The site on this target is an awkward mix. Tryptophans and other nonpolar side chains offer greasy surface to cover, but arginines, an aspartate and glycine-rich loops with exposed backbone polar groups lie among them. A binder has to bury the first kind of surface without leaving the second kind unsatisfied. The target is a LAGLIDADG domain-containing homing endonuclease from a Chloroflexota bacterium, a family known for cutting DNA at long recognition sites. Every structure and ranking below is computed: the outcomes say how good an interface is predicted to be, and no experiment stands behind them.

Target sequence: MAEILDTDWAYAAGFVDGEGCIAIGRSFEPKRGRFYYSVQVVVSNRDRGVLDWMLGLWGGWIVASSRATLGTKARPTWNWRCPTGQSAIPFLRGVRPYLRIKVQQCDNALEMIELSRRSHRTLGPYRLPKDWLDEQEALYWKQREFNHRGTDEFVKKPMHSPRKIHKERSAEA

Starting binder, 65 residues: GQELTEDERDQLEDAESIEEQIRIGIEIAASYGIDIEMKVLPGFSLEDNLNDLFFFFDDVLPQLN

Here is the predicted structure of the unmutated complex.
Amino acid sequence: MAEILDTDWAYAAGFVDGEGCIAIGRSFEPKRGRFYYSVQVVVSNRDRGVLDWMLGLWGGWIVASSRATLGTKARPTWNWRCPTGQSAIPFLRGVRPYLRIKVQQCDNALEMIELSRRSHRTLGPYRLPKDWLDEQEALYWKQREFNHRGTDEFVKKPMHSPRKIHKERSAEA
Amino acid sequence: GQELTEDERDQLEDAESIEEQIRIGIEIAASYGIDIEMKVLPGFSLEDNLNDLFFFFDDVLPQLN
């Protein structure tokens, strides 16, 4: 039973501001023919110990690539990734009072999670209303604006994916 | 960029449980040279961790060398 101190929250907030990213990702789901959105909080560092500390307090996962394709000189960089969805709320709310840089990204990410919570899910092919999907898409672009990643997303479009993009799936039978 | 094969996607989709999907996903990541260590806190949803993993395969993996 770990207690999370105000000093832990403040330290994590400073670390997120300096080394982290609060993003909203977008992925295509072929079975539903529409985009799916995910709040992503990621902290990168060459010091595994601080990321293990974050993993221990807030859960989630640590990711590293073991491939050294450019010779043997590179040290791995680890990523701590906070859980997404509802499970991200405790971390985001806890660090929020101490953030000084990524304040808007945090607020927008929390809004996305709340929107997803309130999104109606129905039986059959129309799991979400179109207006809720459009609202999620708007929050996605707003987060990219806060993170200054607008034009780079066209280069990363799903043309590297075998899936088709079907933006109006919820309105069709 | 790398993408999951159709067989790998089928393994994930056909798994018996969320726990098994996560285990299979971590093994698949390892085959691409990606080490994953996951911790699920009490009371948190395994589904959220699974959704993160799927998103990682769809968005992050294709951008790795």

In the starting model, the binder's strand 1 runs beside the target's strand around Trp61, and its helix 3 lies across Trp61, the loop at Thr84 and the strands near Ser27. Binder Glu37 forms a salt bridge with target Arg48, though target Asp52, also negative, is close by. Each step below tries its swaps on the current lead.

## Step 1: Q2R and F56Y

What happens when Gln2, in the binder's helix 1, becomes arginine and Phe56, in helix 3, becomes tyrosine? The pair is predicted to bind better than the start, and becomes the current lead. Position 2 has no steady contact with the target before or after. Phe56 packs against target Trp61 and Val63; Tyr56 keeps both and adds Arg81. Tyrosine stays aromatic while gaining a polar group, which may suit a spot between a tryptophan and an arginine. Small contact changes also occur elsewhere, and the two swaps were not separated, so neither can claim the gain.

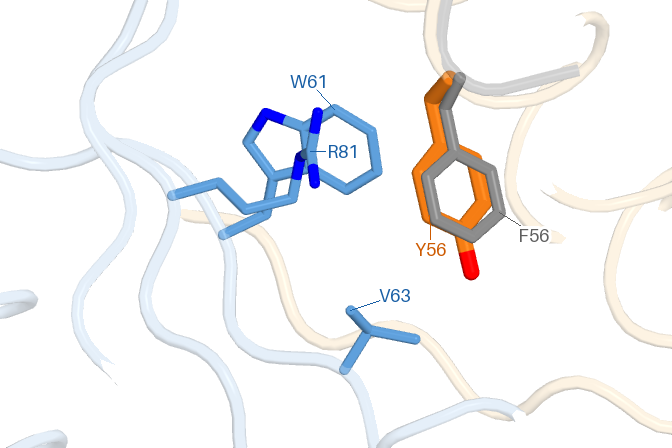
F56Y, with the old side chain in gray, the new one in orange and target residues Trp61, Val63 and Arg81 in blue. The close-ups each come from a single predicted structure, whose polar contacts are dashed; some don't hold up in repeat predictions, and the text doesn't count them.

## Step 2: D48N

Asp48 sits in the binder's helix 3. Does it matter if its acid becomes the similarly sized, uncharged amide of asparagine? It ranks far worse, and the current lead stays. Asp48 packs on target Thr84 and Gly85, and its side chain hydrogen-bonds to the backbone of Gln86. With Asn48 the model no longer places the binder reliably, so there are no new contacts to compare. Since size hardly changes, the lost negative charge is the likeliest reason.

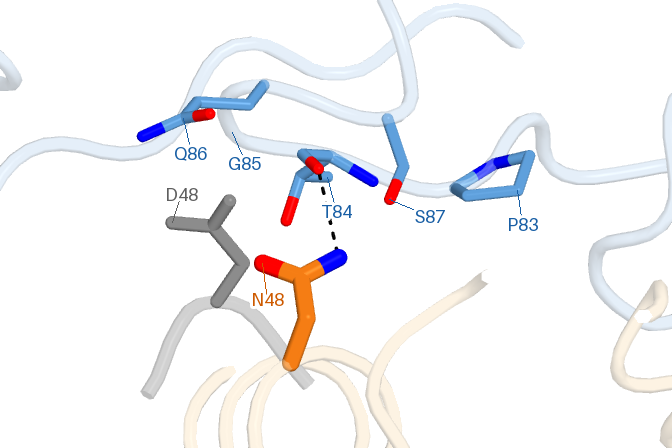
D48N, with target residues Pro83, Thr84, Gly85, Gln86 and Ser87.

## Step 3: E6Q, S17T and D59N

Three swaps come together here: E6Q in helix 1, S17T in a loop and D59N in helix 3. Can they matter when none of the three positions steadily touches the target? The trio scores above the current lead and replaces it. None of the new side chains gains a steady contact either, so the contacts don't explain the improvement. Two of the swaps remove a negative charge from the binder, but nothing shows which of the three helps.

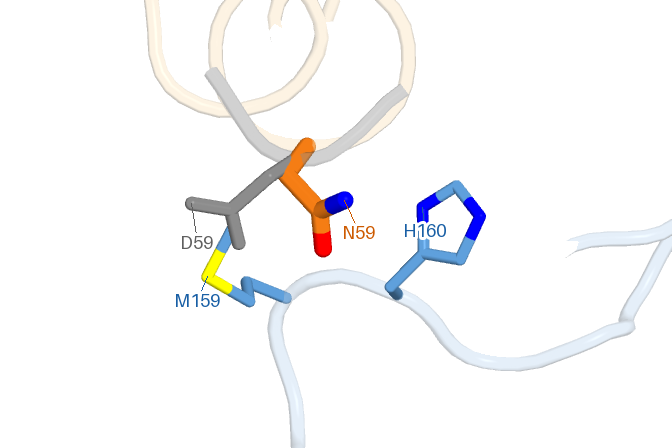
D59N, with target residues Met159 and His160.

## Step 4: F55L and P62A

Both swaps fall in helix 3. Can leucine stand in for Phe55 while Pro62 becomes alanine? The pair is predicted to bind far worse, and the lead is unchanged. Phe55 packs on target Gly25, Arg26, Ser27 and Gln40, whereas Pro62 has no steady contact. The variant has no dependable pose to inspect. Leucine is smaller and not aromatic, so it may cover this broad patch poorly, but the proline swap could share the blame.

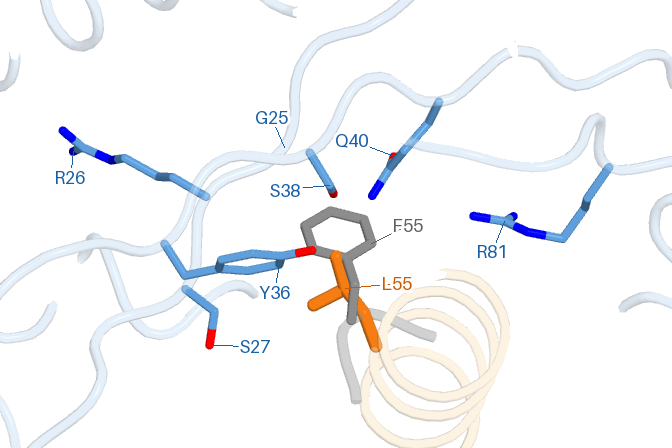
F55L, with target residues Gly25, Arg26, Ser27, Tyr36, Ser38, Gln40 and Arg81.

## Step 5: Y32R

Tyr32, in the binder's helix 2, makes no steady contact with the target. Would an arginine there find something to hold? The swap ranks level with the current lead, which stays in place. Arg32 only grazes target Arg67, and two positive charges have little reason to attract each other. Elsewhere, binder Phe55 picks up target Tyr36 and binder Val60 picks up target Arg81, with no overall gain in the prediction.

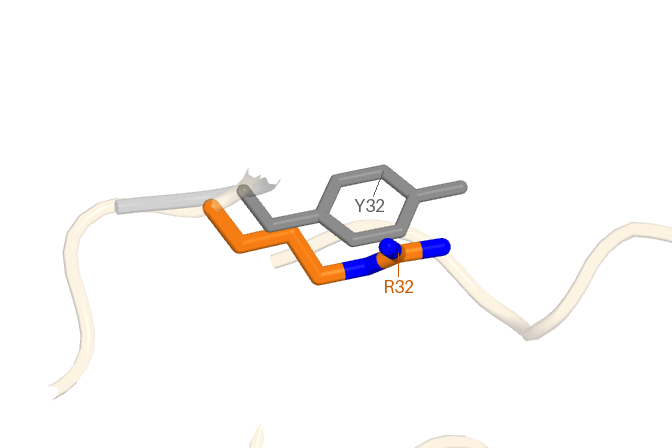
Y32R, with no target residue close enough to be drawn.

## Step 6: F44Y

Phe44 lies in the loop leading into the binder's helix 3. What does adding a hydroxyl group do? The variant scores about the same as the current lead and is not carried forward. Phe44 packs on target Gly59, Pro83 and Ser87. Tyr44 keeps Pro83 and Ser87, loses its packing on Gly59, and hydrogen-bonds through its side chain to the backbone of target Trp58 and Gly60. Binder Ile34 and Leu64 also gain contacts, with target Arg67 and with Ser65 and Ser66. The new polar contacts may simply be offset by the packing that is lost.

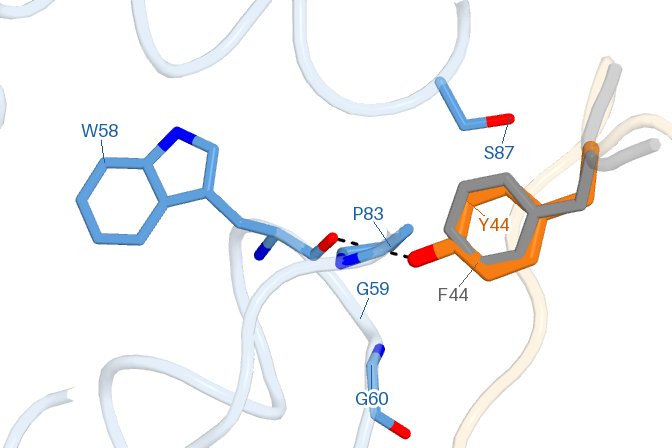
F44Y, with target residues Trp58, Gly59, Gly60, Pro83 and Ser87.

## Step 7: D52E

In helix 3, can Asp52 be lengthened to glutamate with its charge intact? This one ranks worse, so the lead holds. Asp52 packs on target Trp61 and Thr84, and its side chain hydrogen-bonds to the backbone of Thr84. Glu52 keeps the packing but loses that bond. Because the charge is the same, the longer side chain is the probable cause. New contacts from binder Lys39 to target Gly56 and from binder Phe55 to target Tyr36 don't make up for it.

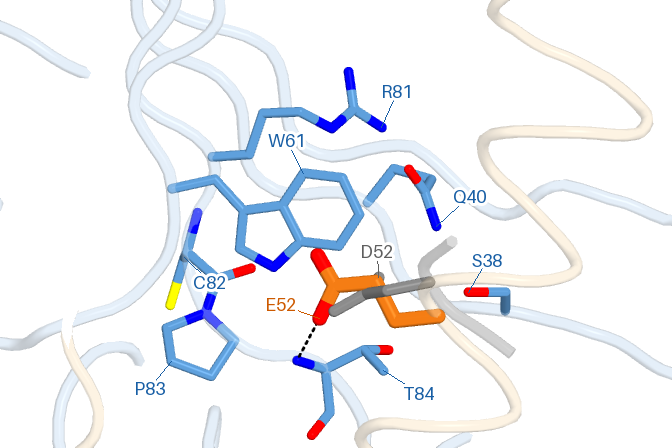
D52E, with target residues Ser38, Gln40, Trp61, Arg81, Cys82, Pro83 and Thr84.

## Step 8: D48S

Back at binder position 48, would a small, polar serine do the job of the aspartate? It is predicted to bind far worse, and the current lead remains. Ser48 still hydrogen-bonds through its side chain, now to the backbone of target Thr84. Gone are the bond to the backbone of Gln86 and the packing on Thr84 and Gly85. Binder Tyr56 also loses target Arg81. Serine is smaller and uncharged; with the asparagine result in mind, the missing charge again looks important.

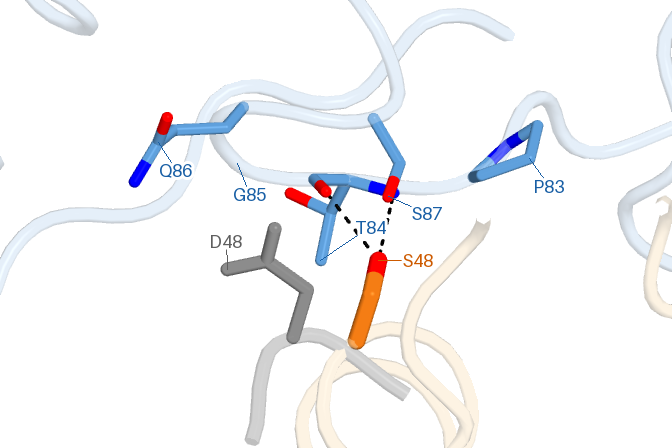
D48S, with target residues Pro83, Thr84, Gly85, Gln86 and Ser87.

## Step 9: M38R

Met38, on the binder's strand 1, packs on target Trp61. What if it becomes arginine? The swap scores far below the current lead and is dropped. Arg38 still packs on Trp61, but the whole pose shifts. Binder Ile26 and Asn49 now reach Trp61 and binder Lys39 reaches Gly56, while binder Phe55 loses Ser27 and binder Tyr56 loses both Trp61 and Arg81. Putting a positive charge where a nonpolar side chain met the tryptophan probably disturbs the fit.

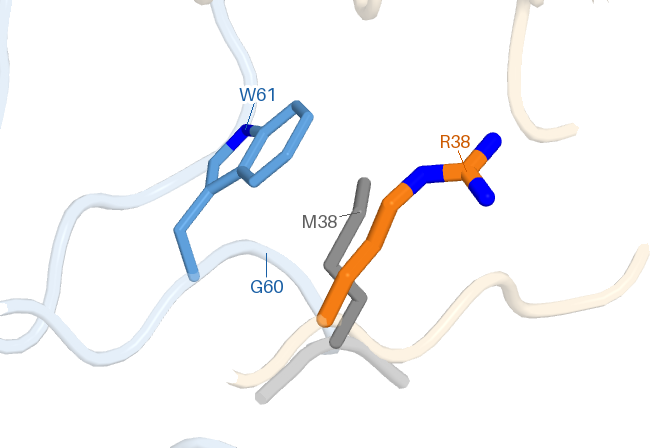
M38R, with target residues Gly60 and Trp61.

## Step 10: P42L

Pro42 is in the binder's loop between strand 1 and helix 3, without steady target contact. Is leucine an acceptable replacement? It ranks worse than the current lead, which carries on. Leu42 finds no steady contact either, yet the pose shifts. The contacts don't say why.

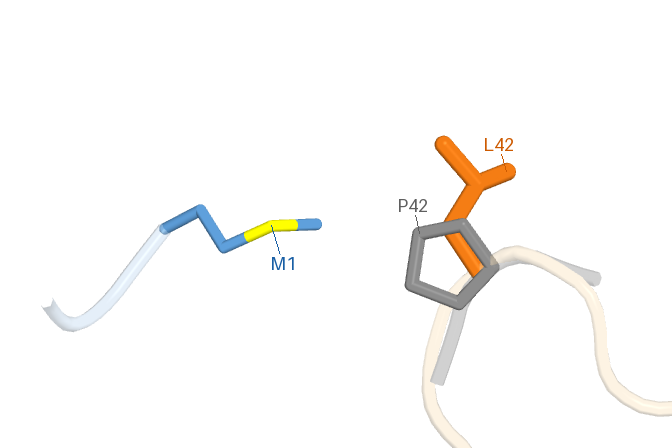
P42L, with target residue Met1.

## Step 11: K39R and F44M

Two loop residues change together: Lys39 to arginine and Phe44 to methionine. Does the binder tolerate both? The pair scores on a par with the current lead, which is kept. Lys39 packs on target Leu55 and Gly59, and its side chain hydrogen-bonds to the backbone of Gly56. Arg39 packs on Leu55 and Gly56 without that bond, and the backbone pairing with Gly60 survives. Met44 keeps Gly59 and Pro83 but loses Ser87. Each swap preserves the broad character of the side chain, one positive and one nonpolar, which may be why so little changes.

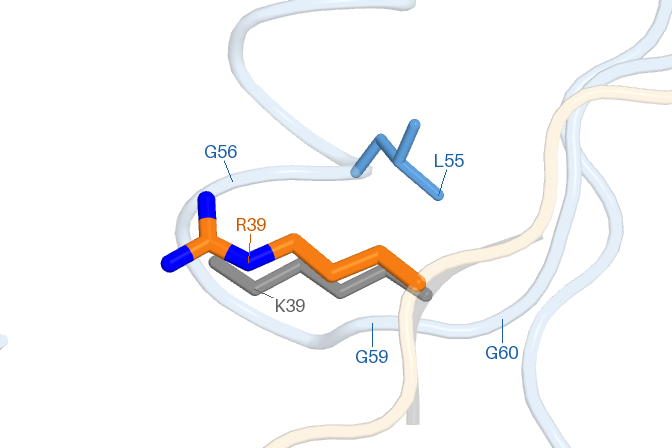
K39R, with target residues Leu55, Gly56, Gly59 and Gly60.

## Step 12: I36L and F44V

Here Ile36, on the binder's strand 1, becomes leucine, and Phe44 becomes valine. How does this pair compare? It is predicted to bind worse, and the lead doesn't move. Leu36 packs on target Trp61 and Val63 just as Ile36 does. Val44, though, loses Gly59 and Pro83 and keeps only a slight touch on Ser87. Valine's smaller size offers a plausible reason, although the pair was never split.

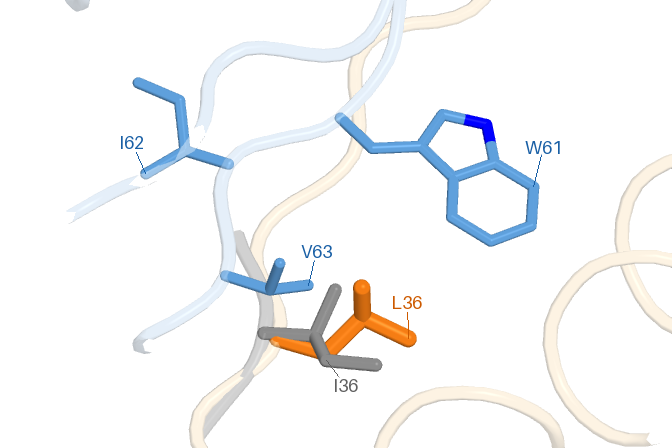
I36L, with target residues Trp61, Ile62 and Val63.

## Step 13: L46A

Leu46, near the start of helix 3, makes no steady contact with the target. What follows from trimming it to alanine? The variant ranks far better and becomes the current lead. Ala46 touches nothing on the target either; the changes are in its neighbors. Binder Asp48 gains a backbone-to-backbone hydrogen bond with target Thr84, and binder Asn49 now packs on Gly60 and hydrogen-bonds through its side chain to that residue's backbone. Binder Tyr56 loses Arg81. The smaller side chain may let the helix settle differently, but that is an inference.

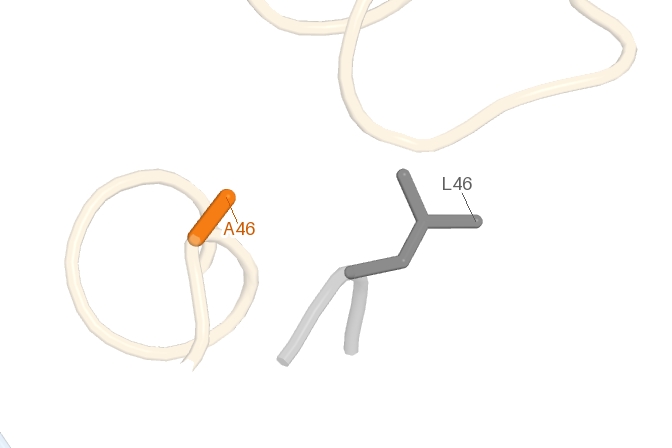
L46A, with the old binder laid onto the new pose and no target residue close enough to be drawn.

## Step 14: D35S, N49S and N59D

D35S lies on strand 1; N49S and N59D are in helix 3. What do the three do together? They score far below the current lead, which stays. Ser35 trades light touches on target Ile62, Val63 and Ala64 for a backbone-to-backbone hydrogen bond with Ala64. Ser49 loses Gly60 altogether, and Asp59 swaps a hydrogen bond with Ser27 for a faint touch on Arg26 and Ser27. Nearby, binder Asp52 loses its hydrogen bond to Trp61 and its salt bridge with Arg81, though it gains a bond to the backbone of Thr84. Binder Asp48 loses its backbone bond with Thr84. Serine's shorter side chain may explain the loss at Gly60, but no single swap can be blamed for the ranking.

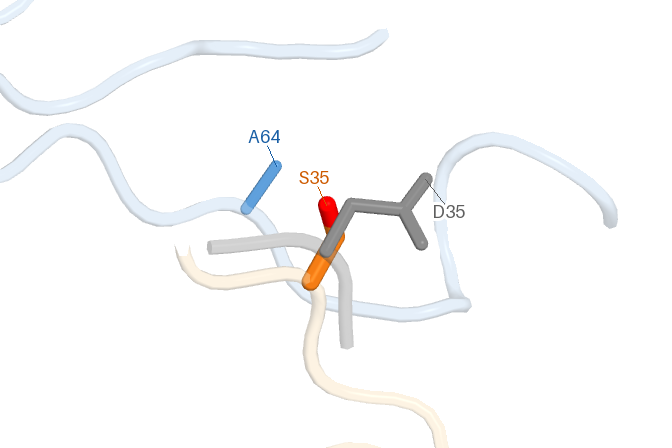
D35S, with target residue Ala64.

## Step 15: D48G and D52Y

Both helix 3 aspartates change at once, Asp48 to glycine and Asp52 to tyrosine. Can the binder do without them? The pair is predicted to bind far worse, so both aspartates stay. In the lead, Asp48 packs on target Thr84 and Ser87 and hydrogen-bonds to both, while Asp52 packs on Trp61 and Thr84, hydrogen-bonds to Trp61 and forms a salt bridge with Arg81. The variant yields no trustworthy pose. Losing two negative charges, one of them paired with an arginine, is a reasonable explanation, but the two losses can't be weighed separately.

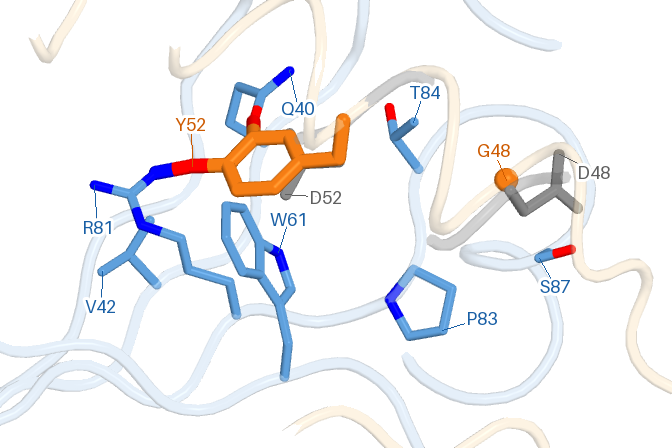
D52Y and D48G, with target residues Gln40, Val42, Trp61, Arg81, Pro83, Thr84 and Ser87.

## Step 16: T17S, I36L and N49F

Thr17 returns to serine, Ile36 becomes leucine and Asn49 becomes phenylalanine. Does the trio help? It ranks far worse, and the current lead continues. Position 17 touches nothing in either form, and Leu36 keeps Trp61 and Val63. Phe49 loses both its packing on target Gly60 and the hydrogen bond to that backbone, which a nonpolar side chain cannot make. Binder Asp48 loses its backbone bond with Thr84 and its packing on Ser87, and binder Phe44 loses Pro90, while binder Tyr56 regains Arg81. The asparagine swap is the obvious suspect, but it isn't isolated.

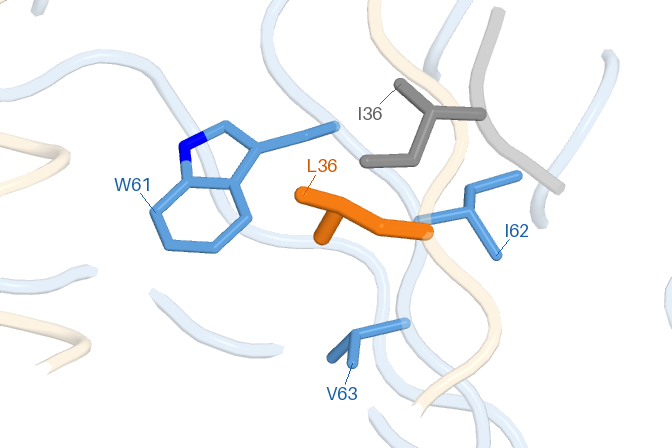
I36L, with target residues Trp61, Ile62 and Val63.

## Step 17: N59E and N65R

Near the binder's C-terminal end, Asn59 becomes glutamate and Asn65 becomes arginine. Is there anything to gain? The pair scores about level with the current lead and is not adopted. Glu59 keeps the hydrogen bond to target Ser27 and adds packing on Arg26 and Ser27, where its negative charge should be welcome. Arg65 loses a faint touch on Leu70, and binder Asp58 gains a hydrogen bond to Tyr36. These extra contacts bring no predicted advantage.

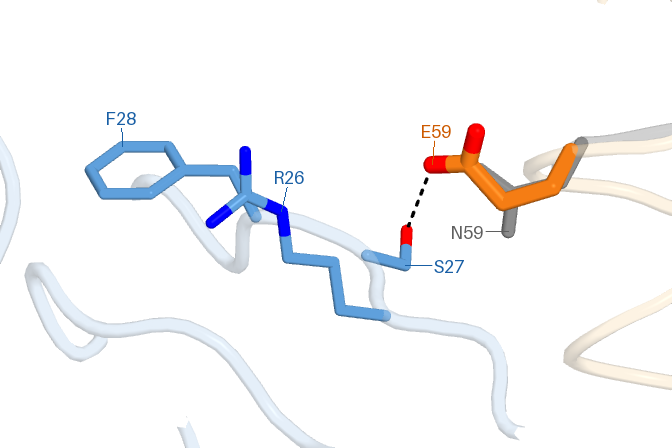
N59E, with target residues Arg26, Ser27 and Phe28.

## Step 18: L41F and D48V

Leu41, in the loop after strand 1, becomes phenylalanine while Asp48 becomes valine. How does the pair fare? It is predicted to bind far worse, and the lead stands. Leu41 packs on target Trp58 and Gly59, and Asp48 makes its usual contacts with Thr84 and Ser87. The variant has no reliable pose. Valine can offer neither charge nor a side-chain hydrogen bond, a likely problem at 48, while the effect of L41F stays unknown.

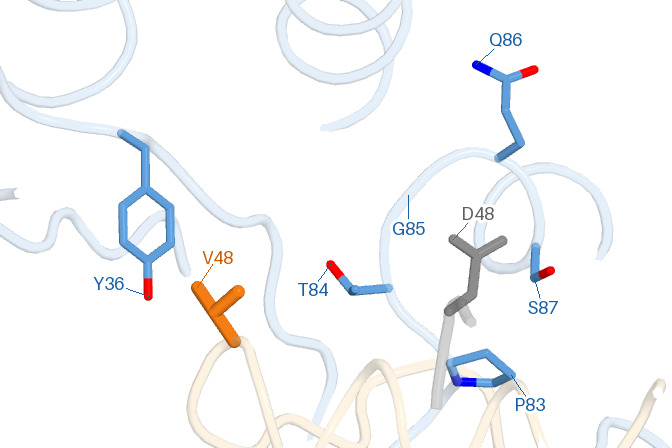
D48V, laid onto the earlier design's pose, with target residues Tyr36, Pro83, Thr84, Gly85, Gln86 and Ser87.

## What this target wants from a binder

The overall best is the design from step 13: the start plus Q2R, F56Y, E6Q, S17T, D59N and L46A. It ranks far better than the start.

Best design: GRELTQDERDQLEDAETIEEQIRIGIEIAASYGIDIEMKVLPGFSAEDNLNDLFFYFDNVLPQLN

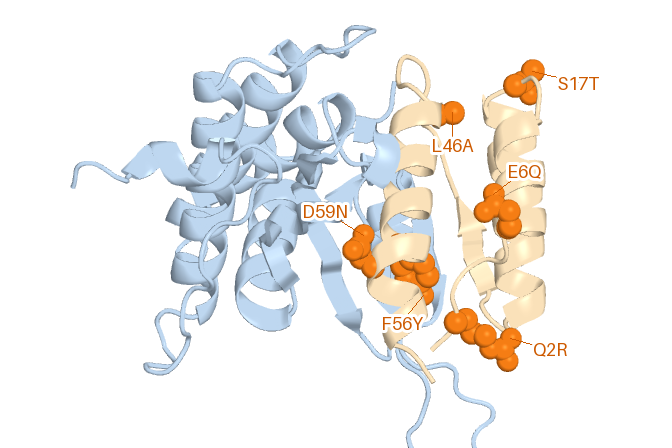
The whole final complex, with the target in pale blue, the binder in pale orange and the side chains that differ from the start as orange spheres.

The predictions favor an acid at binder position 48, facing the target's loop from Thr84 to Ser87. Asparagine and serine each rank far worse alone, and glycine and valine do so in pairs. Position 52 favors aspartate near target Trp61, Thr84 and Arg81: even glutamate ranks worse.

Around target Trp61, nonpolar or aromatic side chains are favored. Arginine at 38 is the clearest thing to avoid. Tyrosine at 56 arrived in a better pair, and leucine at 36 keeps the contacts but appears only in groups that lost. Phenylalanine at 55 covers the strands around Ser27, and its one replacement, leucine, failed alongside another swap.

Position 44 accepts tyrosine, and methionine in a pair, but small valine is doubtful. A positive side chain at 39 seems to suit the Leu55 to Gly60 stretch. Asparagine at 49 reaches Gly60, and both groups that replaced it ranked far worse. At 59, asparagine or glutamate can hold Ser27.

Positions off the interface count too. Alanine at 46 brought a large predicted gain, and replacing Pro42 a loss, without either residue touching the target. When choosing what to change next, check how a swap may move the helix or loop around it, as well as what it might touch.